Substitutions in a minibinder against an archaeal NifU domain

A single tyrosine stands among the aliphatic and acidic side chains of a mostly helical site on the target, an archaeal NIF system FeS cluster assembly NifU N-terminal domain-containing protein. Variants of a 68-residue minibinder were ranked against it, each built on the current lead and compared with it. Every structure and binding effect described here was computed, not measured.

Target sequence: MSDDIVYSAIIDEHYQEPRNFGKIENPDEQIMETNPTCGDTIAMYVKIGEGKIKDIKYVAKGCLISVASASILSENVEGKSIETVMDMKKTDVLGNLGLTLGPAREKCALLSYDALIKMIKDYKSKNSQ

Starting binder: RRLRGYSRRFTRYYRAFRDFYERNRGTPRARNPLPVRFFVRFYKNDVGRPPSRKVETAEEFLDWFLSQ

A model of the two together, with the target as the first chain:
């Protein structure tokens, strides 16, 4: 009961006032992902310097969970090393929402995570030589 | 009680936050920074100033708040 109230408030705040919402003009990497089941979409943009996320932005269109999860994720990874980001687990991301989700809602929650991980992998492959 | 002079909305969320921490004490959920980050922000907005001490954990916030 109180757990639901706390996490619902966090989710609502991040949905109503998403952190880091927007585009980056000249990003180091960008990606677009879509959840084909519900049509949720995200475009993510990063600038990476000295192996760290220097800036992260996204434009998300979709359900409450997908938008809030993207906002929370962006706030948590801003300023972090790309190695720290690659070490993040799906359970860490889902844990930030505090609720037990069914499979469909888990896909909503993980859309931004999947996009970010793909984007960092692309960056690393380009810069490994 | 200790919530005299706070909004009804603040009182509701404070009680939910306190109960959440007490239920989850000693588990990974109590160590998640999101609930306390949210509630420090909420306190600042409702009261108009931040906590008078640096607060990074639920225990720190509750200890500080109850010491007022």
């Amino acid at each position: 009961m109180s757990d639901d109230i706390v996490y619902s408030a966090i989710i609502d705040e991040h949905y109503q006032e998403p952190r880091n919402f927007g585009k980056i003009e000249n990003p180091d990497e960008q990606i677009m992902e879509t959840n084909p089941t519900c049509g949720d979409t995200i475009a993510m943009y990063v600038k990476i310097g000295e192996g760290k996320i220097k800036d992260i932005k996204y434009v998300a269109k979709g359900c409450l969970i997908s938008v809030a999860s993207a906002s929370i994720l962006s706030e948590n990874v801003e300023g972090k090393s790309i190695e720290t980001v690659m070490d993040m687990k799906k359970t860490d991301v889902l844990g930030n929402l505090g609720l037990t989700l069914g499979p469909a809602r888990e896909k909503c929650a993980l859309l931004s995570y999947d996009a970010l991980i793909k984007m960092i992998k692309d960056y690393k492959s380009k810069n490994s030589q | 009680r200790r919530l005299r002079g706070y909004s009804r909305r603040f009182t509701r969320y404070y009680r939910a936050f306190r109960d959440f921490y007490e239920r989850n004490r000693g588990t990974p959920r109590a160590r998640n920074p999101l609930p306390v980050r949210f509630f420090v922000r909420f306190y600042k907005n409702d009261v108009g100033r931040p906590p008078s001490r640096k607060v990074e954990t639920a225990e720190e916030f509750l200890d500080w708040f109850l010491s007022q």

In the starting model, the binder's first helix laid Tyr13, Ala16 and Phe20 against the target between Asp3 and Ala9, while its Arg23 and Arg29 paired with Asp3. Its second helix brought Leu34 to target Ile72, Pro35 and Phe38 to Ile10, and Arg37 and Arg41 to nearby glutamates.

Relative to the start, F39M/F42H/N45K gave a better predicted binder, which became the current lead. None of the three original residues had a steady contact, and of the replacements only His42 made one, a hydrogen bond to target Glu13. Binder Asn32 also picked up target Tyr7, while a few packing contacts elsewhere lapsed. A polar group plausibly suited the carboxylate better than a phenyl ring, but the substitutions were not tested separately.

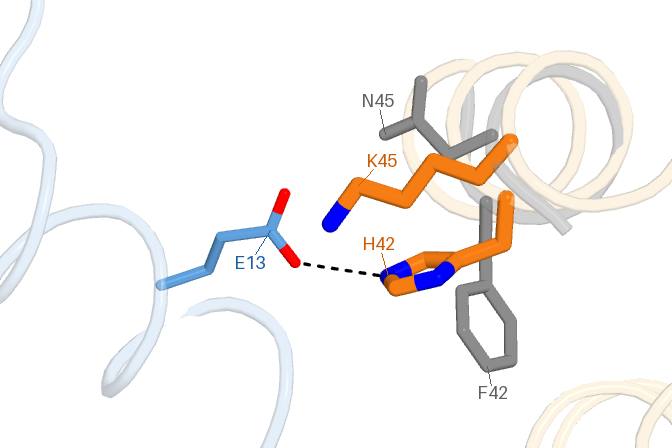
F42H and N45K near target Glu13, with old side chains gray, new ones orange and target residues blue. The close-ups each come from a single predicted structure, whose polar contacts are dashed; the text follows the consensus of the predictions, so the two can differ.

Carrying L34F/F38Y/K45Y, the binder was predicted to form a far weaker interaction than the current lead. Leu34 had rested against target Ile10 and Ile72, and Phe38 against Ala9, Ile10 and Glu13, while Lys45 had no steady partner. The variant could not be placed reliably, so crowding by the larger side chains was only a possible explanation.

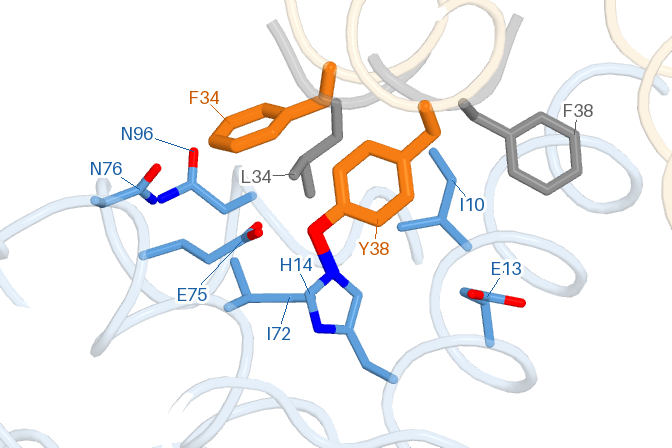
F38Y and L34F with target residues including Ile10, Glu13 and Ile72.

With R53E, the binder appeared in the prediction to bind about as tightly, and the lead was unchanged. Neither arginine nor glutamate at this loop position engaged the target steadily, probably the reason a charge reversal mattered so little.

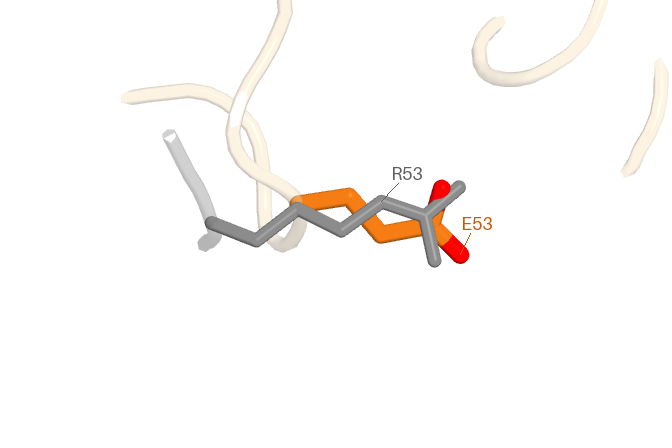
R53E, with no target residue close enough to be drawn.

H42Q made a better predicted binder than the current lead and was carried forward. Glutamine kept the hydrogen bond to target Glu13, and binder Lys45 now formed salt bridges with Glu13 and Glu17. The flexible amide may have left the lysine a better approach to those carboxylates.

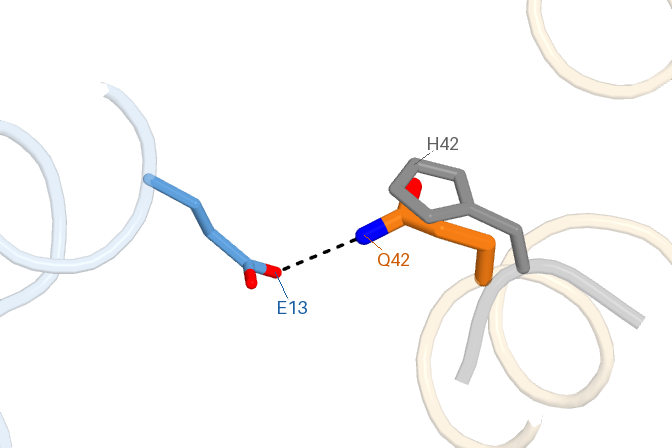
H42Q beside target Glu13.

The design carrying R41Q formed a weaker modelled interaction and was set aside. Arg41 had bridged target Glu13 and Glu75, despite lying against the like-charged Arg19. Glutamine only grazed Glu13 and Arg19, and binder Gln42 lost its hydrogen bond too. The salt bridges apparently outweighed any repulsion between the arginines.

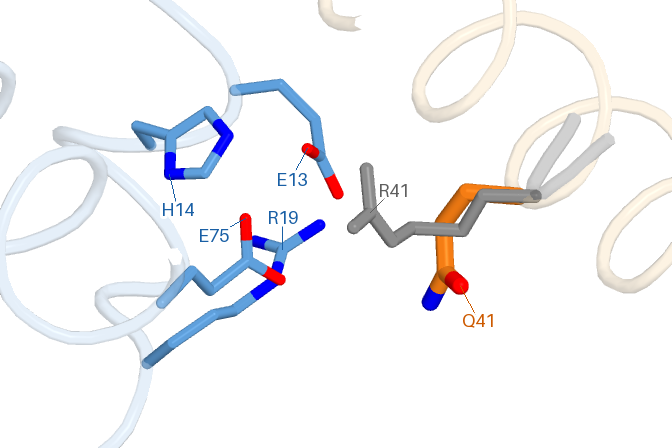
R41Q among target Glu13, His14, Arg19 and Glu75.

With R29A/P35V, predicted binding was about as tight, and the lead stood. Arg29 had paired with target Asp3 and bonded to the Gly98 backbone, whereas alanine merely brushed Tyr7. Val35 kept the proline's contact with target Ile10 but not those with Val6 and Tyr7. Binder Phe20 gained Val6, and Asn32 lost its hydrogen bond to Tyr7. The contacts did not explain why these losses cost so little.

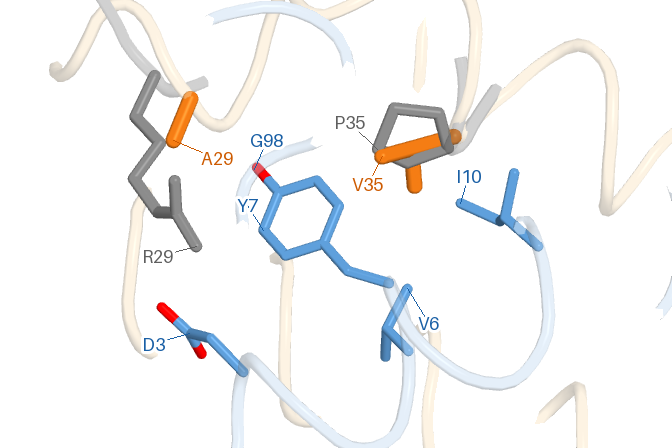
P35V and R29A with target Asp3, Val6, Tyr7, Ile10 and Gly98.

Relative to the current lead, F17M/R23H/Q42K produced a far poorer predicted binder. Position 17 only skimmed target Val6 before and after. His23 kept a hydrogen bond to target Ser2 but, being shorter and largely neutral, lacked the arginine's salt bridge to Asp3. Lys42 paired with target Glu13 while binder Lys45 lost that partner. Either rearrangement could have contributed.

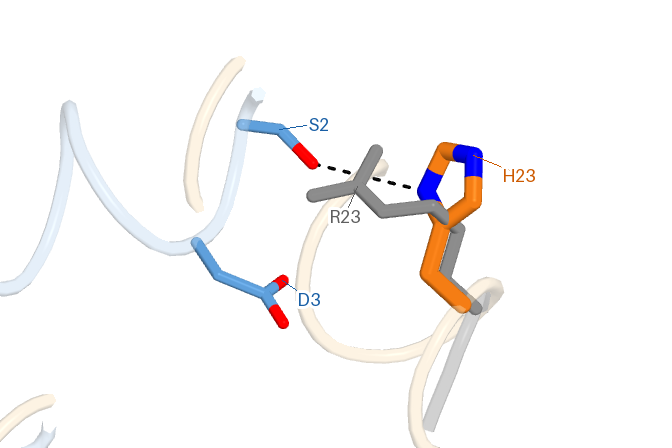
R23H beside target Ser2 and Asp3.

Carrying L34T/R37Y/F38M, the binder had a far weaker computed interaction and no dependable placement. In the lead, Leu34 and Phe38 had covered the hydrophobic surface around target Ile10, while Arg37 made a salt bridge to Glu75 and a hydrogen bond to Asn76. Removing nonpolar bulk, a charge and a ring from these positions probably undermined the second helix's grip, though the blame could not be divided.

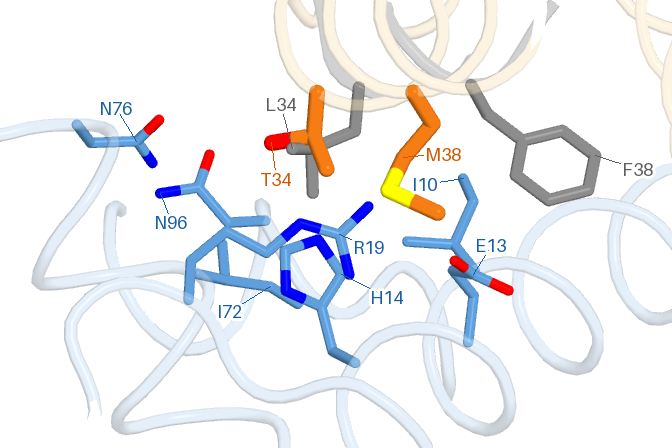
L34T and F38M with target residues including Ile10, Glu13 and Ile72.

With Q42K alone, the binder was predicted to bind less tightly, so glutamine stayed. The hydrogen bond to target Glu13 became a salt bridge, but binder Lys45 again lost its own bridge to that residue. Two lysines a helical turn apart may have competed for one carboxylate. The loss was smaller than with F17M/R23H/Q42K, suggesting that F17M, R23H or both had added to that penalty.

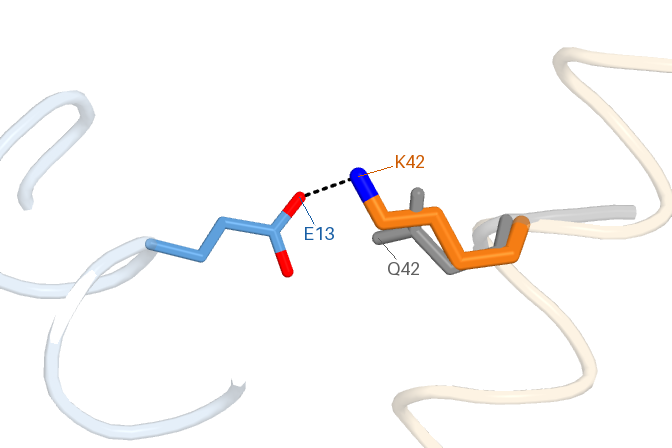
Q42K beside target Glu13.

Against the current lead, L34F/R37V made a far poorer binder in the prediction, with no trustworthy pose. Leu34 had fitted among target Ile10, Ile72 and Asn96, and valine could not reproduce the polar bonds from Arg37 to Glu75 and Asn76. Both designs containing Phe34 thus fared badly, but neither isolated it.

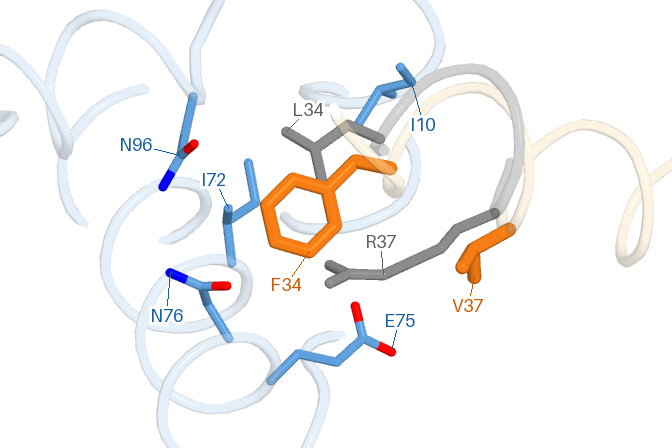
L34F and R37V with target Ile10, Ile72, Glu75, Asn76 and Asn96.

Carrying A16L/Q42H, the binder formed a stronger predicted interaction and became the current lead. Ala16 had touched only target Ile5, whereas leucine reached Val6 as well, and His42 kept the bond to Glu13. Binder Phe20 shifted from target Asp3 to Asp4 and Val6, and Arg23 traded its Asp3 salt bridge for a backbone hydrogen bond. Because this design differed from the earlier His42 lead only by A16L, the gain could be assigned to leucine, probably through fuller hydrophobic burial.

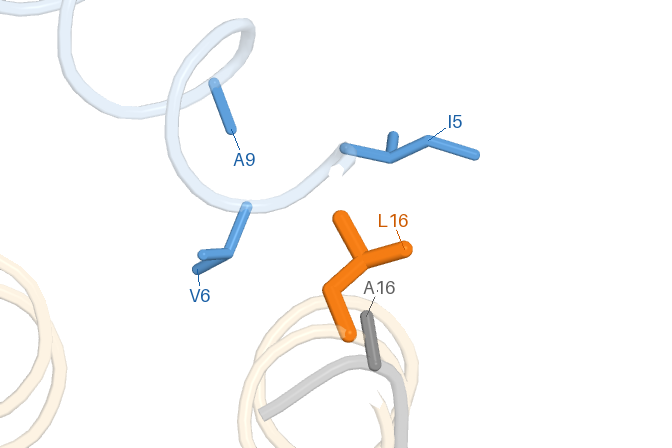
A16L with target Ile5, Val6 and Ala9.

With F20Q/P35I/H42T, the modelled binder held the target far less tightly. Phe20 had covered target Asp4, Val6 and Tyr7, while glutamine lay only against Asp3. Ile35 retained Tyr7 but lost Ile10, and Thr42 made no steady contact with Glu13. Several polar bonds to target Asp3 returned as those to Asp4 disappeared, apparently without offsetting the combined losses.

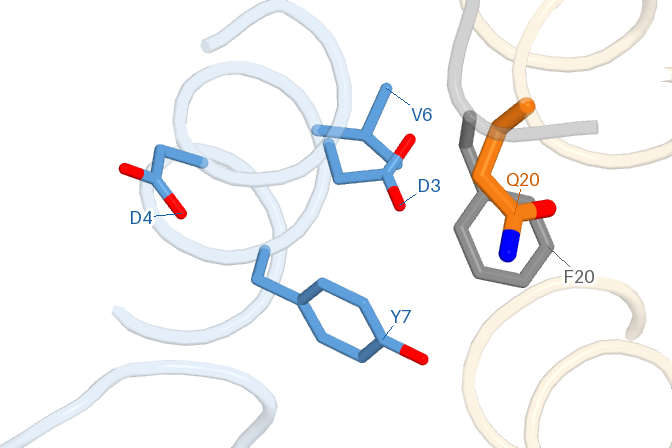
F20Q with target Asp3, Asp4, Val6 and Tyr7.

Relative to the current lead, D19P/R23I/K45G gave a far poorer predicted binder that could not be positioned with confidence. Asp19 had scarcely met the target, but Arg23 had bonded to target Asp3 and Asp4, and Lys45 to Glu17. Besides removing two positive charges, the substitutions put proline and glycine into helices, which may have destabilized the fold.

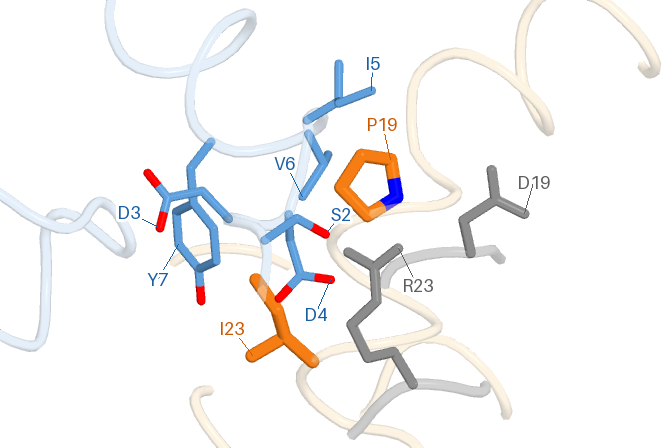
R23I and D19P, with the variant laid onto the earlier design's pose beside target Ser2 through Tyr7.

The design carrying H42N/A58L had a stronger computed interaction and took over as the current lead. Asn42 preserved the hydrogen bond to target Glu13, while position 58, in the third helix, had no steady contact before or after. Binder Phe17 now settled against target Val6 and Ile10, Phe20 moved back from Asp4 to Asp3, and Tyr13 left Ala9. Better seating of the first helix was a reasonable inference, but either substitution could have caused it.

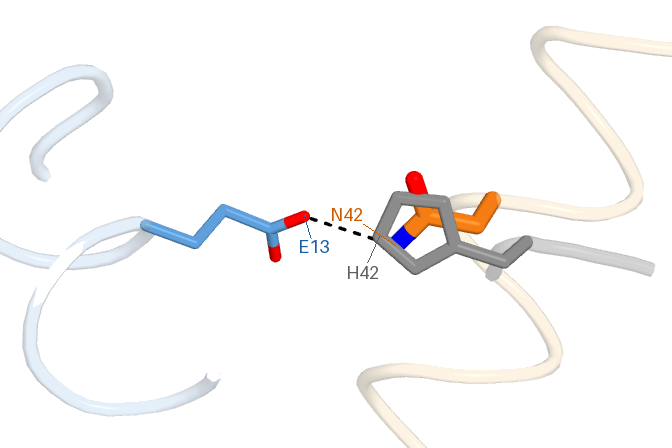
H42N beside target Glu13.

With F20I, the binder was expected to bind less tightly, and phenylalanine was retained. Isoleucine touched the same target residues, Asp3, Val6 and Tyr7, and some packing was even gained elsewhere, so the contacts did not account for the loss. A flat ring may simply have fitted this surface better than a branched chain.

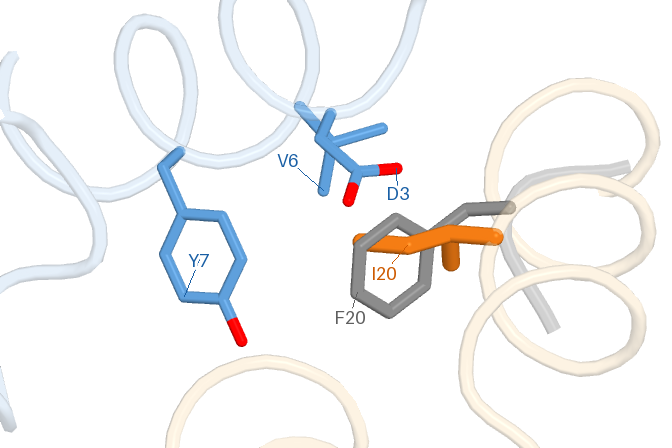
F20I with target Asp3, Val6 and Tyr7.

Compared with the current lead, F17W made a far poorer predicted binder. Tryptophan kept target Val6 and Ile10 and added Tyr7, but binder Phe20 lost Val6, Asn24 lost its hydrogen bond to Asp3, and Arg29 came off Tyr7. The larger ring seemed to make room for itself at its neighbours' expense.

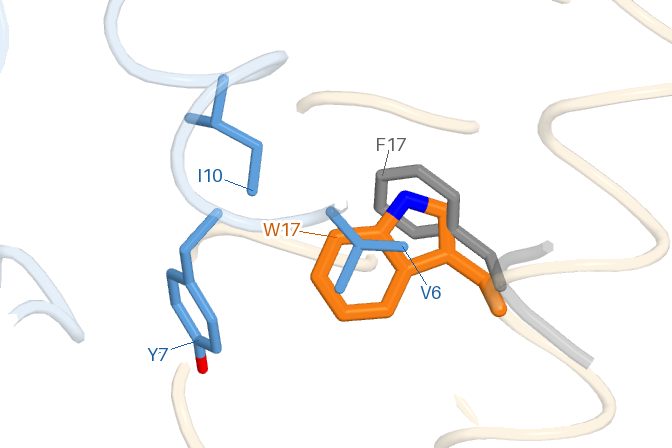
F17W with target Val6, Tyr7 and Ile10.

The best design overall came from H42N/A58L and differed from the start by A16L/F39M/F42N/N45K/A58L. It was predicted to bind far better than the start, with a confidently modelled interface.

Final binder: RRLRGYSRRFTRYYRLFRDFYERNRGTPRARNPLPVRFMVRNYKKDVGRPPSRKVETLEEFLDWFLSQ

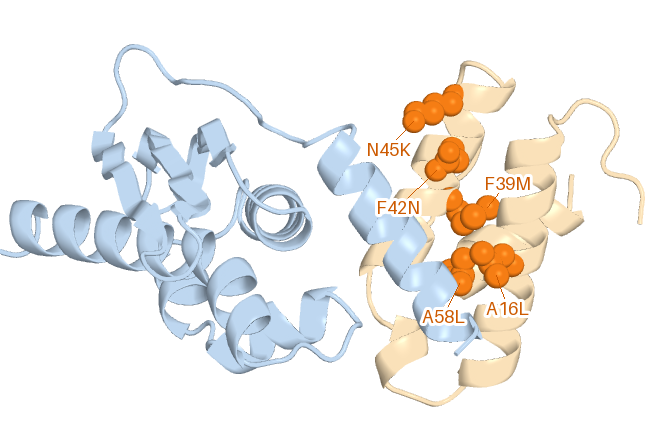
The whole final complex, with the target pale blue, the binder pale orange and side chains that differ from the start as orange spheres.

The predictions favored a closely fitted hydrophobic cover over target Ile5, Val6, Tyr7 and Ile10. On the binder, that meant leucine rather than alanine at 16 and phenylalanine at 17 and 20, avoiding tryptophan at 17 and isoleucine at 20. Binder Leu34 and Phe38 extended the cover to target Ile72 and Ala9 and seemed best kept, although they were changed only alongside other residues.

Around this patch, the predictions favored positive charges facing the target's acids: binder Arg23 at Asp3, Arg37 at Glu75, and Arg41 and Lys45 at Glu13 and Glu17, with only Arg41 tested alone. At binder position 42 they preferred a neutral hydrogen-bond donor that reached Glu13, such as glutamine or asparagine, to another lysine. R53E and R29A/P35V were tolerated, whereas designs that disturbed Leu34 and its neighbours, or combined charge loss with helix-breaking residues, were strongly disfavored.